Substitutions in a nanobody designed against an anti-sigma factor antagonist

The target is an anti-sigma factor antagonist from a Hydrogenedentes bacterium, possibly a single domain of it, with the sequence: MSDKPLVSFDVRGAITVGQIEAGSVLDAMNVSQFGAQVGDYVKRNPGLRLLLDFGRVEYLSSAVLTELLRINQACKADGGDLKLCSLNKDIAKVFEITNLDKLFTIYSAPADEAVIKYARSLTIEAEETAWSHVQKDV

The starting nanobody (VHH), numbered sequentially rather than by an antibody scheme, is: QVQLVESGGGLVQAEGSLRLSCLVSGDISSFDYLGWYRQAPGKQREFVARIMDEGDIKYADSVRGRFTISKDNSKKTLYLQMGSLQPEDTAVYYCRLIGPRDYWGQGTQVTVSS

Here is the predicted structure of the unmutated complex.
Amino acid sequence: MSDKPLVSFDVRGAITVGQIEAGSVLDAMNVSQFGAQVGDYVKRNPGLRLLLDFGRVEYLSSAVLTELLRINQACKADGGDLKLCSLNKDIAKVFEITNLDKLFTIYSAPADEAVIKYARSLTIEAEETAWSHVQKDV
Amino acid sequence: QVQLVESGGGLVQAEGSLRLSCLVSGDISSFDYLGWYRQAPGKQREFVARIMDEGDIKYADSVRGRFTISKDNSKKTLYLQMGSLQPEDTAVYYCRLIGPRDYWGQGTQVTVSS
Repeated sequence: MSDKPLVSFDVRGAITVGQIEAGSVLDAMNVSQFGAQVGDYVKRNPGLRLLLDFGRVEYLSSAVLTELLRINQACKADGGDLKLCSLNKDIAKVFEITNLDKLFTIYSAPADEAVIKYARSLTIEAEETAWSHVQKDV
Repeated sequence: QVQLVESGGGLVQAEGSLRLSCLVSGDISSFDYLGWYRQAPGKQREFVARIMDEGDIKYADSVRGRFTISKDNSKKTLYLQMGSLQPEDTAVYYCRLIGPRDYWGQGTQVTVSS
């Protein structure tokens, strides 16, 4: 029955890519299953650095935006992070109009390039933390 | 080769303001990380502020609310607007840009008198 996942996960070093496989439409009909699959993965993987790839998604509904916010909170609560990539122009405009582009880091690049940028950001953030701790002790 | 040149430093009284500039000889939009660091005499270099991943801005706790980082791609310049300056902000300020390579500027002196 539900033998095909809506999201497939591919571990790429420190970054996990979630390829959305729900077909071209992510809406109220599949949002509960989408949220459950991603949420369960996040729960099983504390500190998850998740990159969701929207390359196959042509349309999403407001219910999905709400679910993305919940996933974002879950990732950050476990010390991880959520970033997005490959939004088409229509979806990117929805994020812009709703100001969701201020809440998420969204790479305009495809997943392979976005993974490189995400991994670099993690290296930089680790260095920033090290610098801050040293400064406070002096 | 990319070169970074800081300017805008100088002597200023406490509670004063300065704007630092970092001019980039290359295309600034090709860098994933654009940041400011500082080093006071006898201390280690410390993080101040940065822009990462097309707009993710972070500040050190000591400067949050007083300093503003920004960039202008057309002018190939990274900025640090520093307000409400205090003597403990006295340092050499460095810009840093990271993409495929990690580049540092030569630094500009900021001195805040009490």

All structures and effects reported here rest on computational prediction of the complex, not on measurement.

1. With R50T, binding is predicted to fall below that of the parent, the best design so far and here the starting nanobody. The binder's Arg50, in CDR2, forms salt bridges with Glu125 and Glu128 on a target helix and also lies against Glu128. Threonine is short and neutral, and the variant has no reliably modelled pose. The likely cost is the loss of a long, positive side chain facing two carboxylates.

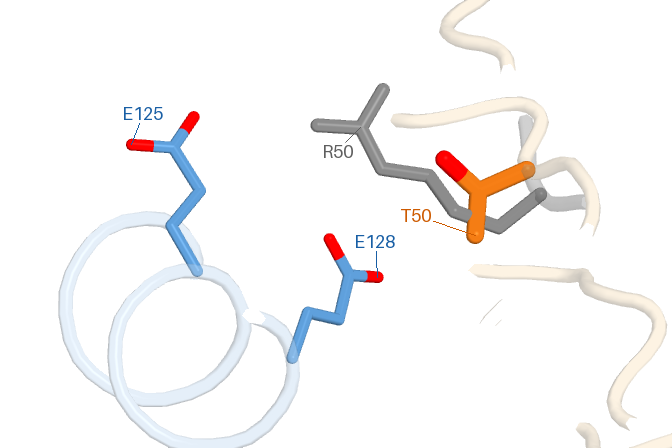
R50T beside target Glu125 and Glu128, with the old side chain in gray, the new one in orange and target residues in blue. In every panel, a dashed line is a polar contact in that particular model; the discussion ignores those that don't recur across predictions.

2. Adding G99A and P100W to CDR3 should make binding weaker. In the parent, the backbone of Gly99 hydrogen-bonds to the target's Arg120, which Pro100 only grazes. The variant cannot be placed with confidence. A methyl group could restrict the backbone at 99, or the indole could crowd the loop, but the two effects cannot be separated.

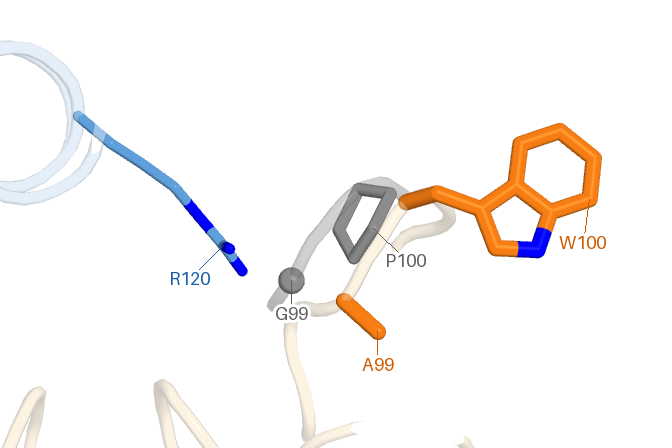
G99A and P100W near target Arg120.

3. Following R96F and P100V, the nanobody is predicted to bind more weakly. Arg96, in CDR3, forms a salt bridge with the target's Glu127, whereas Pro100 makes only marginal contact with Arg120. No dependable pose emerges. The missing charge is the more obvious suspect, although the valine may also contribute.

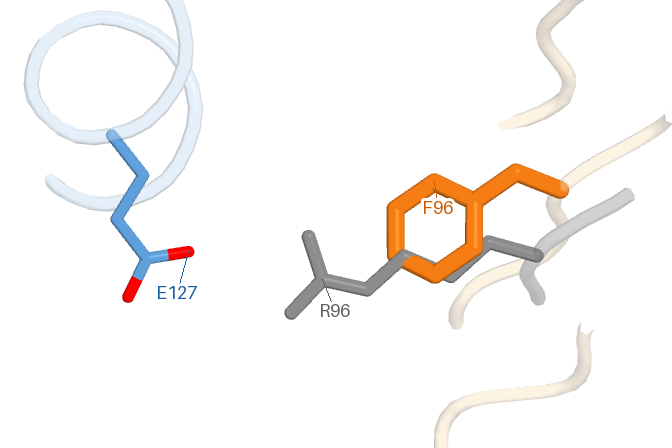
R96F next to target Glu127.

4. Predicted binding is reduced by R96L. This substitution alone removes the binder's salt bridge to the target's Glu127, and the position of the nanobody again becomes uncertain. Leucine keeps some of arginine's hydrocarbon character but offers a carboxylate no partner, which suggests that the charged tip is what matters.

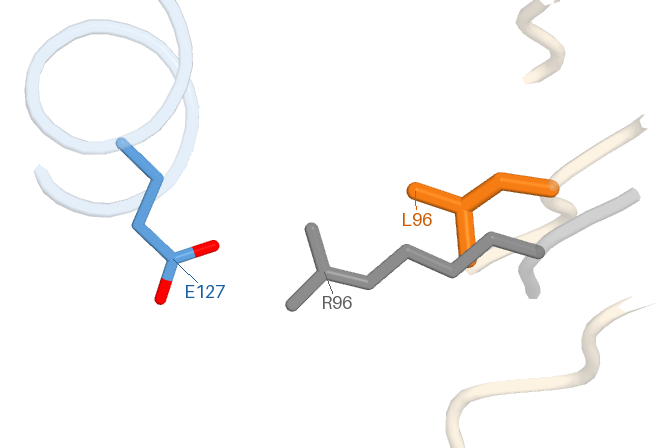
R96L next to target Glu127.

5. Introducing Y33E and I98V should weaken binding. The binder's Tyr33 in CDR1 and Ile98 in CDR3 both rest on the target's Ile124, and the variant yields no convincing arrangement of the two chains. Glutamate brings charge to a nonpolar contact and valine shortens the other side chain, so either could leave Ile124 less well covered. The starting nanobody remains the parent.

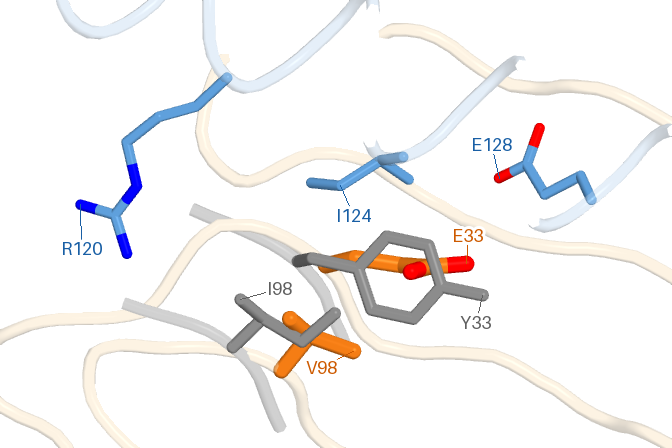
Y33E and I98V with target Arg120, Ile124 and Glu128.

6. With M52A and E54T in CDR2, the nanobody is expected to bind more strongly. Met52 lies across the target's Ser121, Ile124 and Glu125, while Ala52 makes no consistent contact. Conversely, Glu54 only brushes the target's Ile106, while Thr54 sits against Thr105 and Tyr107 on the same strand. The pose shifts, bringing the binder's Tyr33 onto Ser121 and its Arg50 onto Ile124. The binder's Asp53 gives up a salt bridge to Lys83 and its hydrogen bond and packing with Tyr107, pairing with Lys117 instead. The two smaller side chains may let the loop settle differently, though neither can be credited alone. Both are carried forward in the new parent.

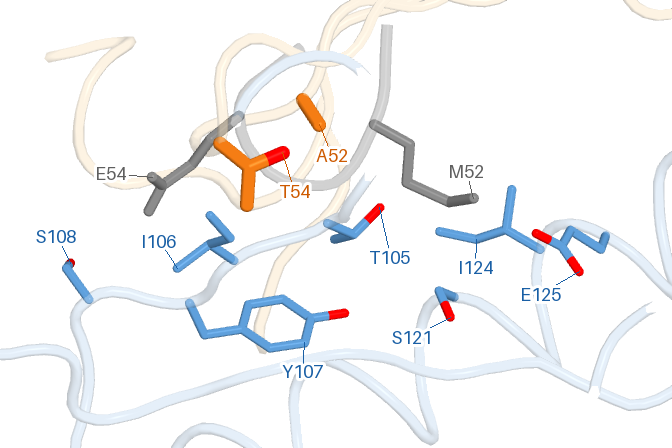
M52A and E54T with target Thr105, Ile106, Tyr107, Ser121, Ile124 and Glu125.

7. Modelled binding declines after Y33W and T54A. Trp33 covers the target's Ser121 and Ile124 as tyrosine does, so the larger ring finds no new partner. Ala54 loses threonine's contacts with Thr105 and Tyr107, and the neighbouring Asp53 loses its salt bridge to the target's Lys117. A looser hold by CDR2 is a plausible cause, though the tryptophan cannot be excluded.

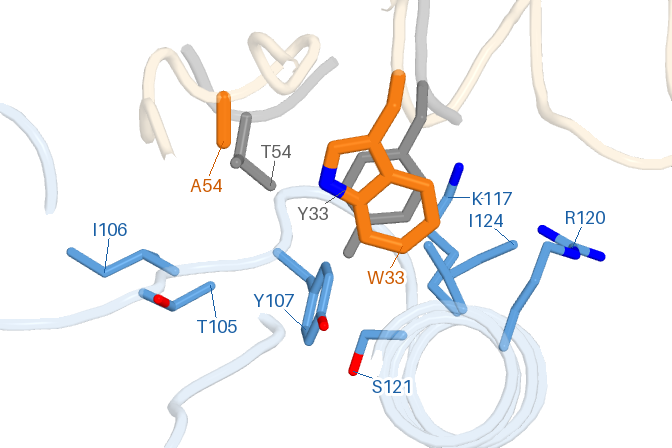
Y33W and T54A with target Thr105, Tyr107, Lys117, Ser121 and Ile124.

8. Adding R50N and G99Q should make binding weaker. Arg50 packs against the target's Ile124 and forms a salt bridge with Glu128, whereas Asn50 offers only a hydrogen bond to Glu128. Gln99 lacks glycine's backbone hydrogen bond to Arg120, and the binder's Ile98 also parts from that residue. A new bond between the backbones of framework Phe47 and the target's Trp131 apparently does not make up for these losses.

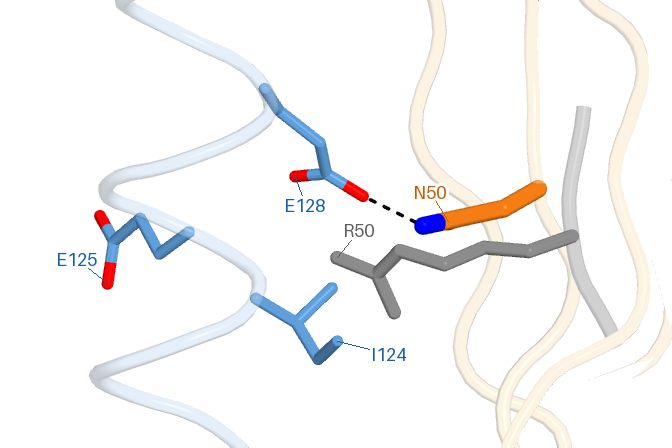
R50N with target Ile124, Glu125 and Glu128.

9. Following K58Y and P100E, the nanobody is predicted to bind about as strongly as before. In CDR2, the salt bridge from Lys58 to the target's Glu128 gives way to a faint contact between Tyr58 and Thr105. Glu100, like proline, scarcely reaches Arg120, while framework Tyr37 gains contact with Glu128. The bridge from position 58 thus seems dispensable in this setting, perhaps because Arg50 can pair with the same glutamate. Neither substitution is retained.

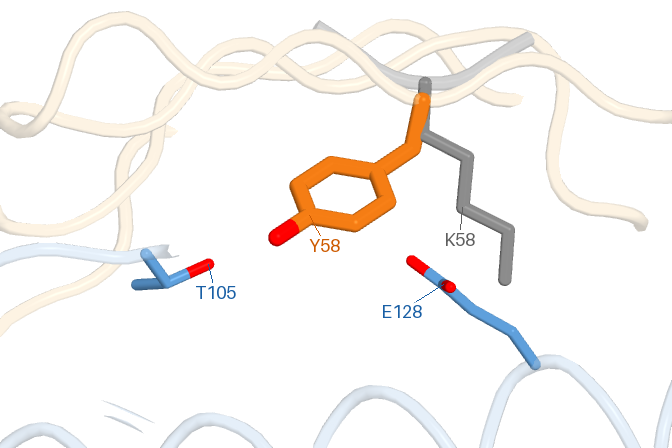
K58Y with target Thr105 and Glu128.

10. Predicted binding improves with Y33M and I98Y. The target partners are unchanged: Met33 lies on Ser121 and Ile124, and Tyr98 on Arg120 and Ile124. Elsewhere, the binder's Asp32 stops packing against Arg120 and Gly99 loses its backbone hydrogen bond to it, so the contacts alone do not explain the gain. A flexible methionine and a broad aromatic ring may together fit more closely around Ile124. This design becomes the parent.

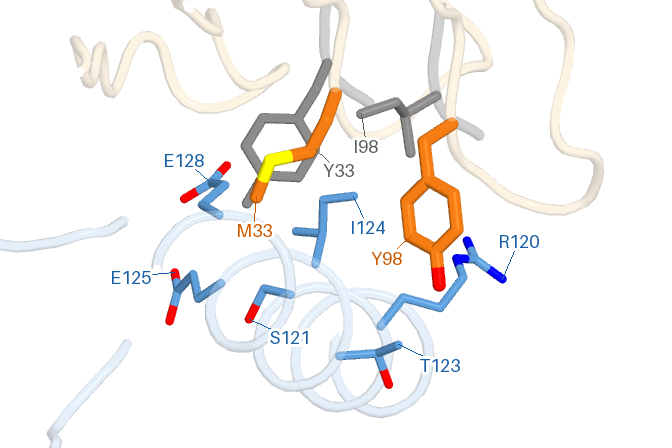
I98Y and Y33M with target Arg120, Ser121, Thr123 and Ile124.

11. Combining D53N with K58R should loosen binding. Neutral Asn53 loses aspartate's salt bridge to the target's Lys117 and finds no lasting replacement. Arg58 preserves lysine's packing and salt bridge with Glu128 and adds hydrogen bonds to Thr129 and the backbone of Glu125, while the binder's Phe47 gains contact with Trp131. Since position 58 gains interactions, the lost charge at 53 is the likelier cause.

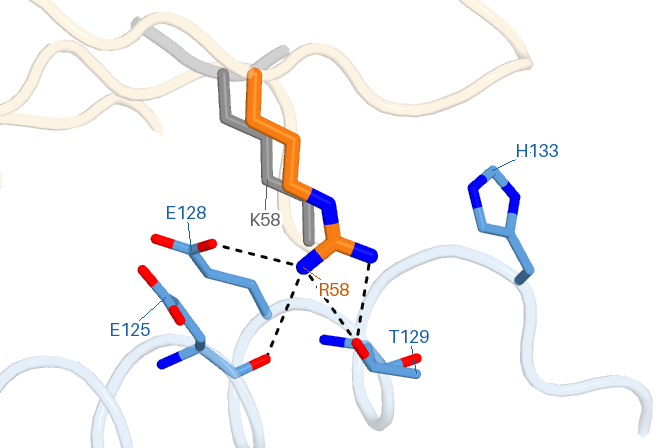
K58R with target Glu125, Glu128, Thr129 and His133.

12. With Y98R and G99L, the nanobody is expected to bind far more weakly. The parent's Tyr98 rests on the target's Arg120 and Ile124, and Gly99 only skims Arg120. The variant has no trustworthy pose. Arginine at 98 would put positive charge beside Arg120, and leucine adds bulk where there was no side chain; either or both could unseat CDR3.

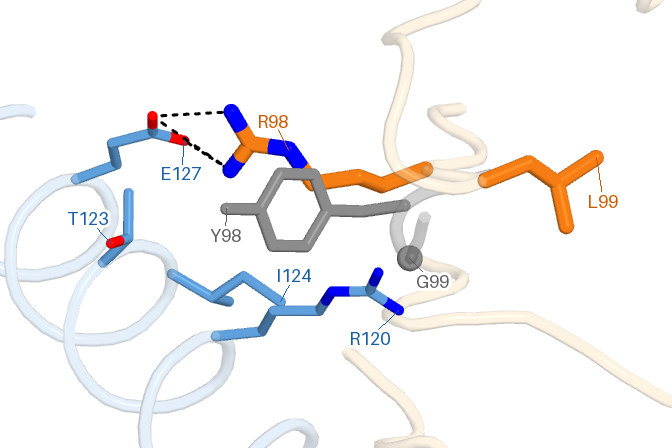
Y98R and G99L with target Arg120, Thr123, Ile124 and Glu127.

13. Modelled binding drops sharply after R50P and Y98F. Pro50 is left with a slight touch on the target's Glu128 in place of arginine's salt bridge and packing, whereas Phe98 keeps Arg120 and Ile124 and adds Thr123. The binder's Met33 leaves Ile124, and Thr54 leaves Thr105 and Tyr107, although Phe31 gains a backbone hydrogen bond to Lys117 and Phe47 meets Trp131. Proline, which removes the charge and constrains the backbone, is the more probable source of the disruption, but it is not isolated here.

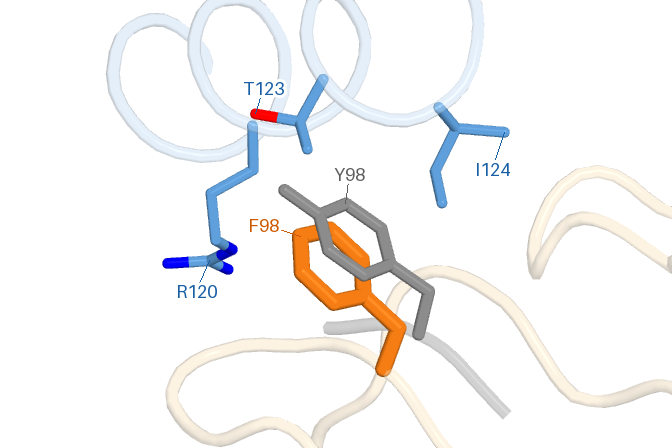
Y98F with target Arg120, Thr123 and Ile124.

14. Adding G99F should make binding weaker. Where glycine hardly reaches the target, Phe99 packs against Arg120 and Ile124, and the binder's Phe47 also gains Trp131. However, Tyr98 loses its contact with Arg120. The new ring appears to compete with its neighbour for the same surface, so the added contacts need not mean a better fit.

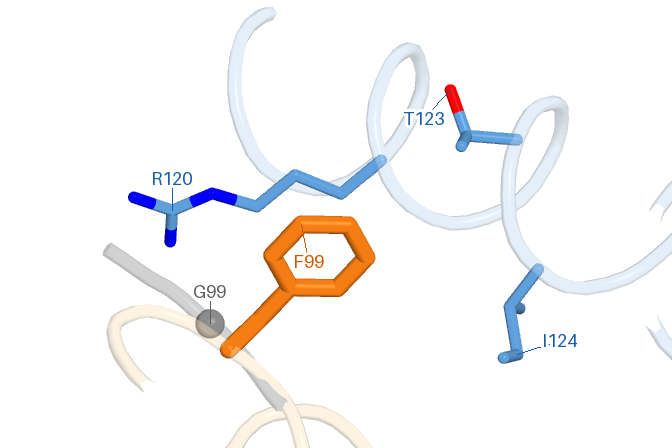
G99F with target Arg120, Thr123 and Ile124.

15. Following K58R alone, the nanobody is predicted to bind more strongly. Arg58 maintains the salt bridge to the target's Glu128, though not lysine's packing against it, and adds a hydrogen bond to the backbone of Glu125. The binder's Phe47 gains contact with Trp131. The guanidinium group, with several hydrogen-bond donors, probably suits this site because it can engage both acceptors at once. Design 11 differs only by D53N, which can now be assigned the predicted loss seen there. K58R is carried forward.

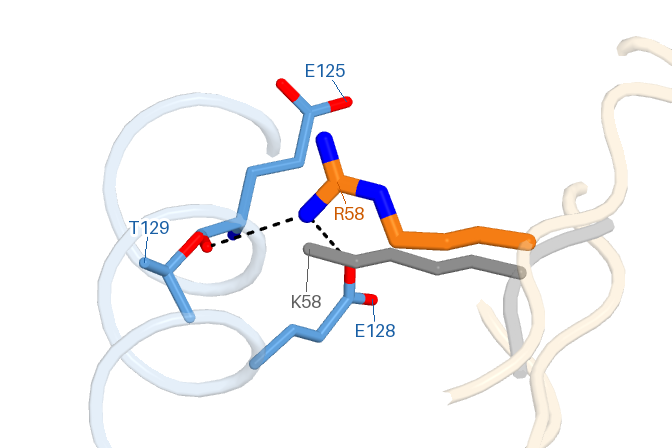
K58R with target Glu125, Glu128 and Thr129.

16. Predicted binding is greatly reduced by D32H and R50P. In the parent, Asp32 in CDR1 forms salt bridges with the target's Lys117 and Arg120, and Arg50 does so with Glu125 and Glu128. Neither histidine nor proline supplies the matching charge, and no reliable pose is found. The result agrees with the other replacements of Arg50 but leaves the separate contribution of Asp32 unknown.

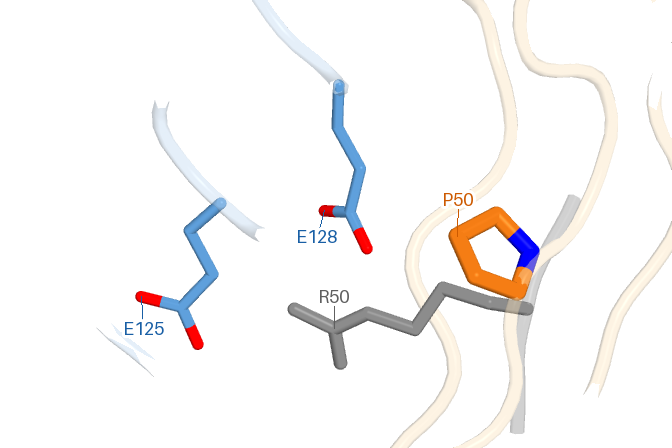
R50P overlaid on the parent's pose, with target Glu125 and Glu128.

17. Introducing G99N and P100G should leave binding about the same. Asn99 makes a backbone hydrogen bond to the target's Arg120, improving on glycine's glancing contact, while Gly100 gives up most of proline's packing on that residue. The binder's Asp102 also comes close to the like-charged Glu127. These changes may offset one another, and the parent is retained.

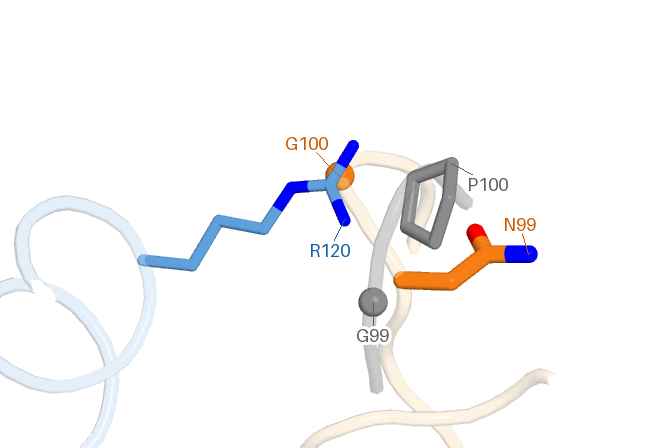
G99N and P100G near target Arg120.

18. With R96F, the nanobody is expected to bind far more weakly. The salt bridge from Arg96 to the target's Glu127 can no longer form, and the complex cannot be modelled with confidence. An aromatic ring seems no more able than leucine to stand in for the charge, even in a parent improved elsewhere.

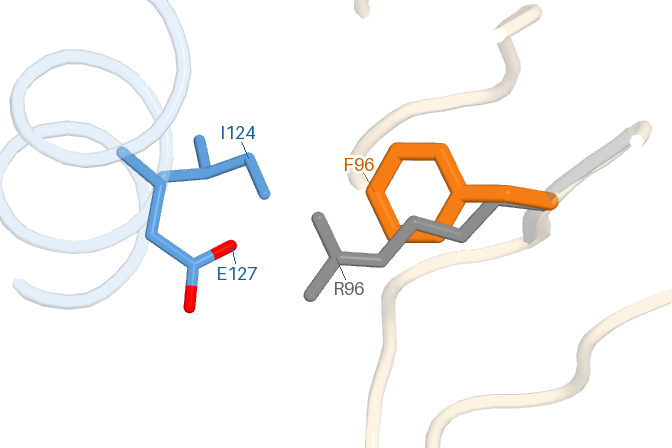
R96F overlaid on the parent's pose, with target Ile124 and Glu127.

The best design overall is design 15, which carries Y33M, M52A, E54T, K58R and I98Y. Its predicted binding is far better than that of the starting nanobody, and its interface is modelled with moderate confidence. Its sequence is: QVQLVESGGGLVQAEGSLRLSCLVSGDISSFDMLGWYRQAPGKQREFVARIADTGDIRYADSVRGRFTISKDNSKKTLYLQMGSLQPEDTAVYYCRLYGPRDYWGQGTQVTVSS

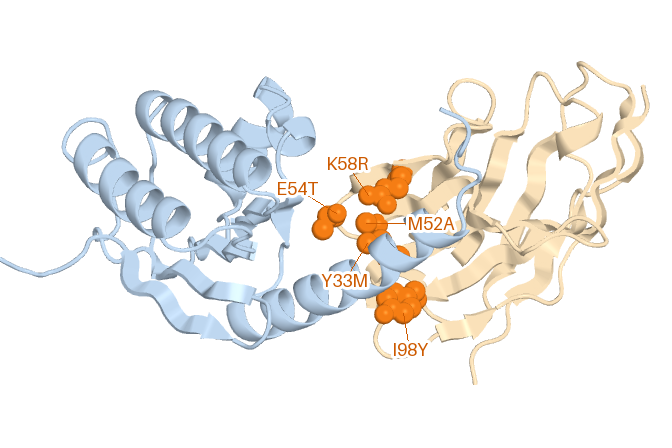
The final complex, with the target in pale blue, the binder in pale orange and the side chains that differ from the start as orange spheres.

The predictions favor a binder that matches the charges along the target helix running from Lys117 to Trp131. The acidic part is best met by arginines, with Arg96 facing Glu127, and Arg50 and Arg58 facing Glu125 and Glu128. The basic part is met by aspartates, with Asp53 facing Lys117 and Asp32 facing Lys117 and Arg120. Single substitutions support the three arginines, and a matched pair of designs supports Asp53, while the case for Asp32 rests mainly on its contacts.

Between these charges, the favored cover for the target's Ile124 is a flexible nonpolar residue at binder position 33 and an aromatic one at 98, namely methionine and tyrosine. A small residue at 52 is favored together with threonine at 54, which lies on the target's Thr105 and Tyr107. Framework Tyr37, Arg45, Phe47 and Trp104 surround the target's Trp131, and Glu46 contacts His133, but none of these is tested by substitution.

The predictions argue most clearly against removing the charge at binder positions 50, 53 or 96. Designs that add charge at 33 or 98, or a bulky side chain at 99, also fare worse, although of these only G99F is tested alone. Position 100 appears more tolerant, accepting glutamate or glycine in paired substitutions with little predicted change.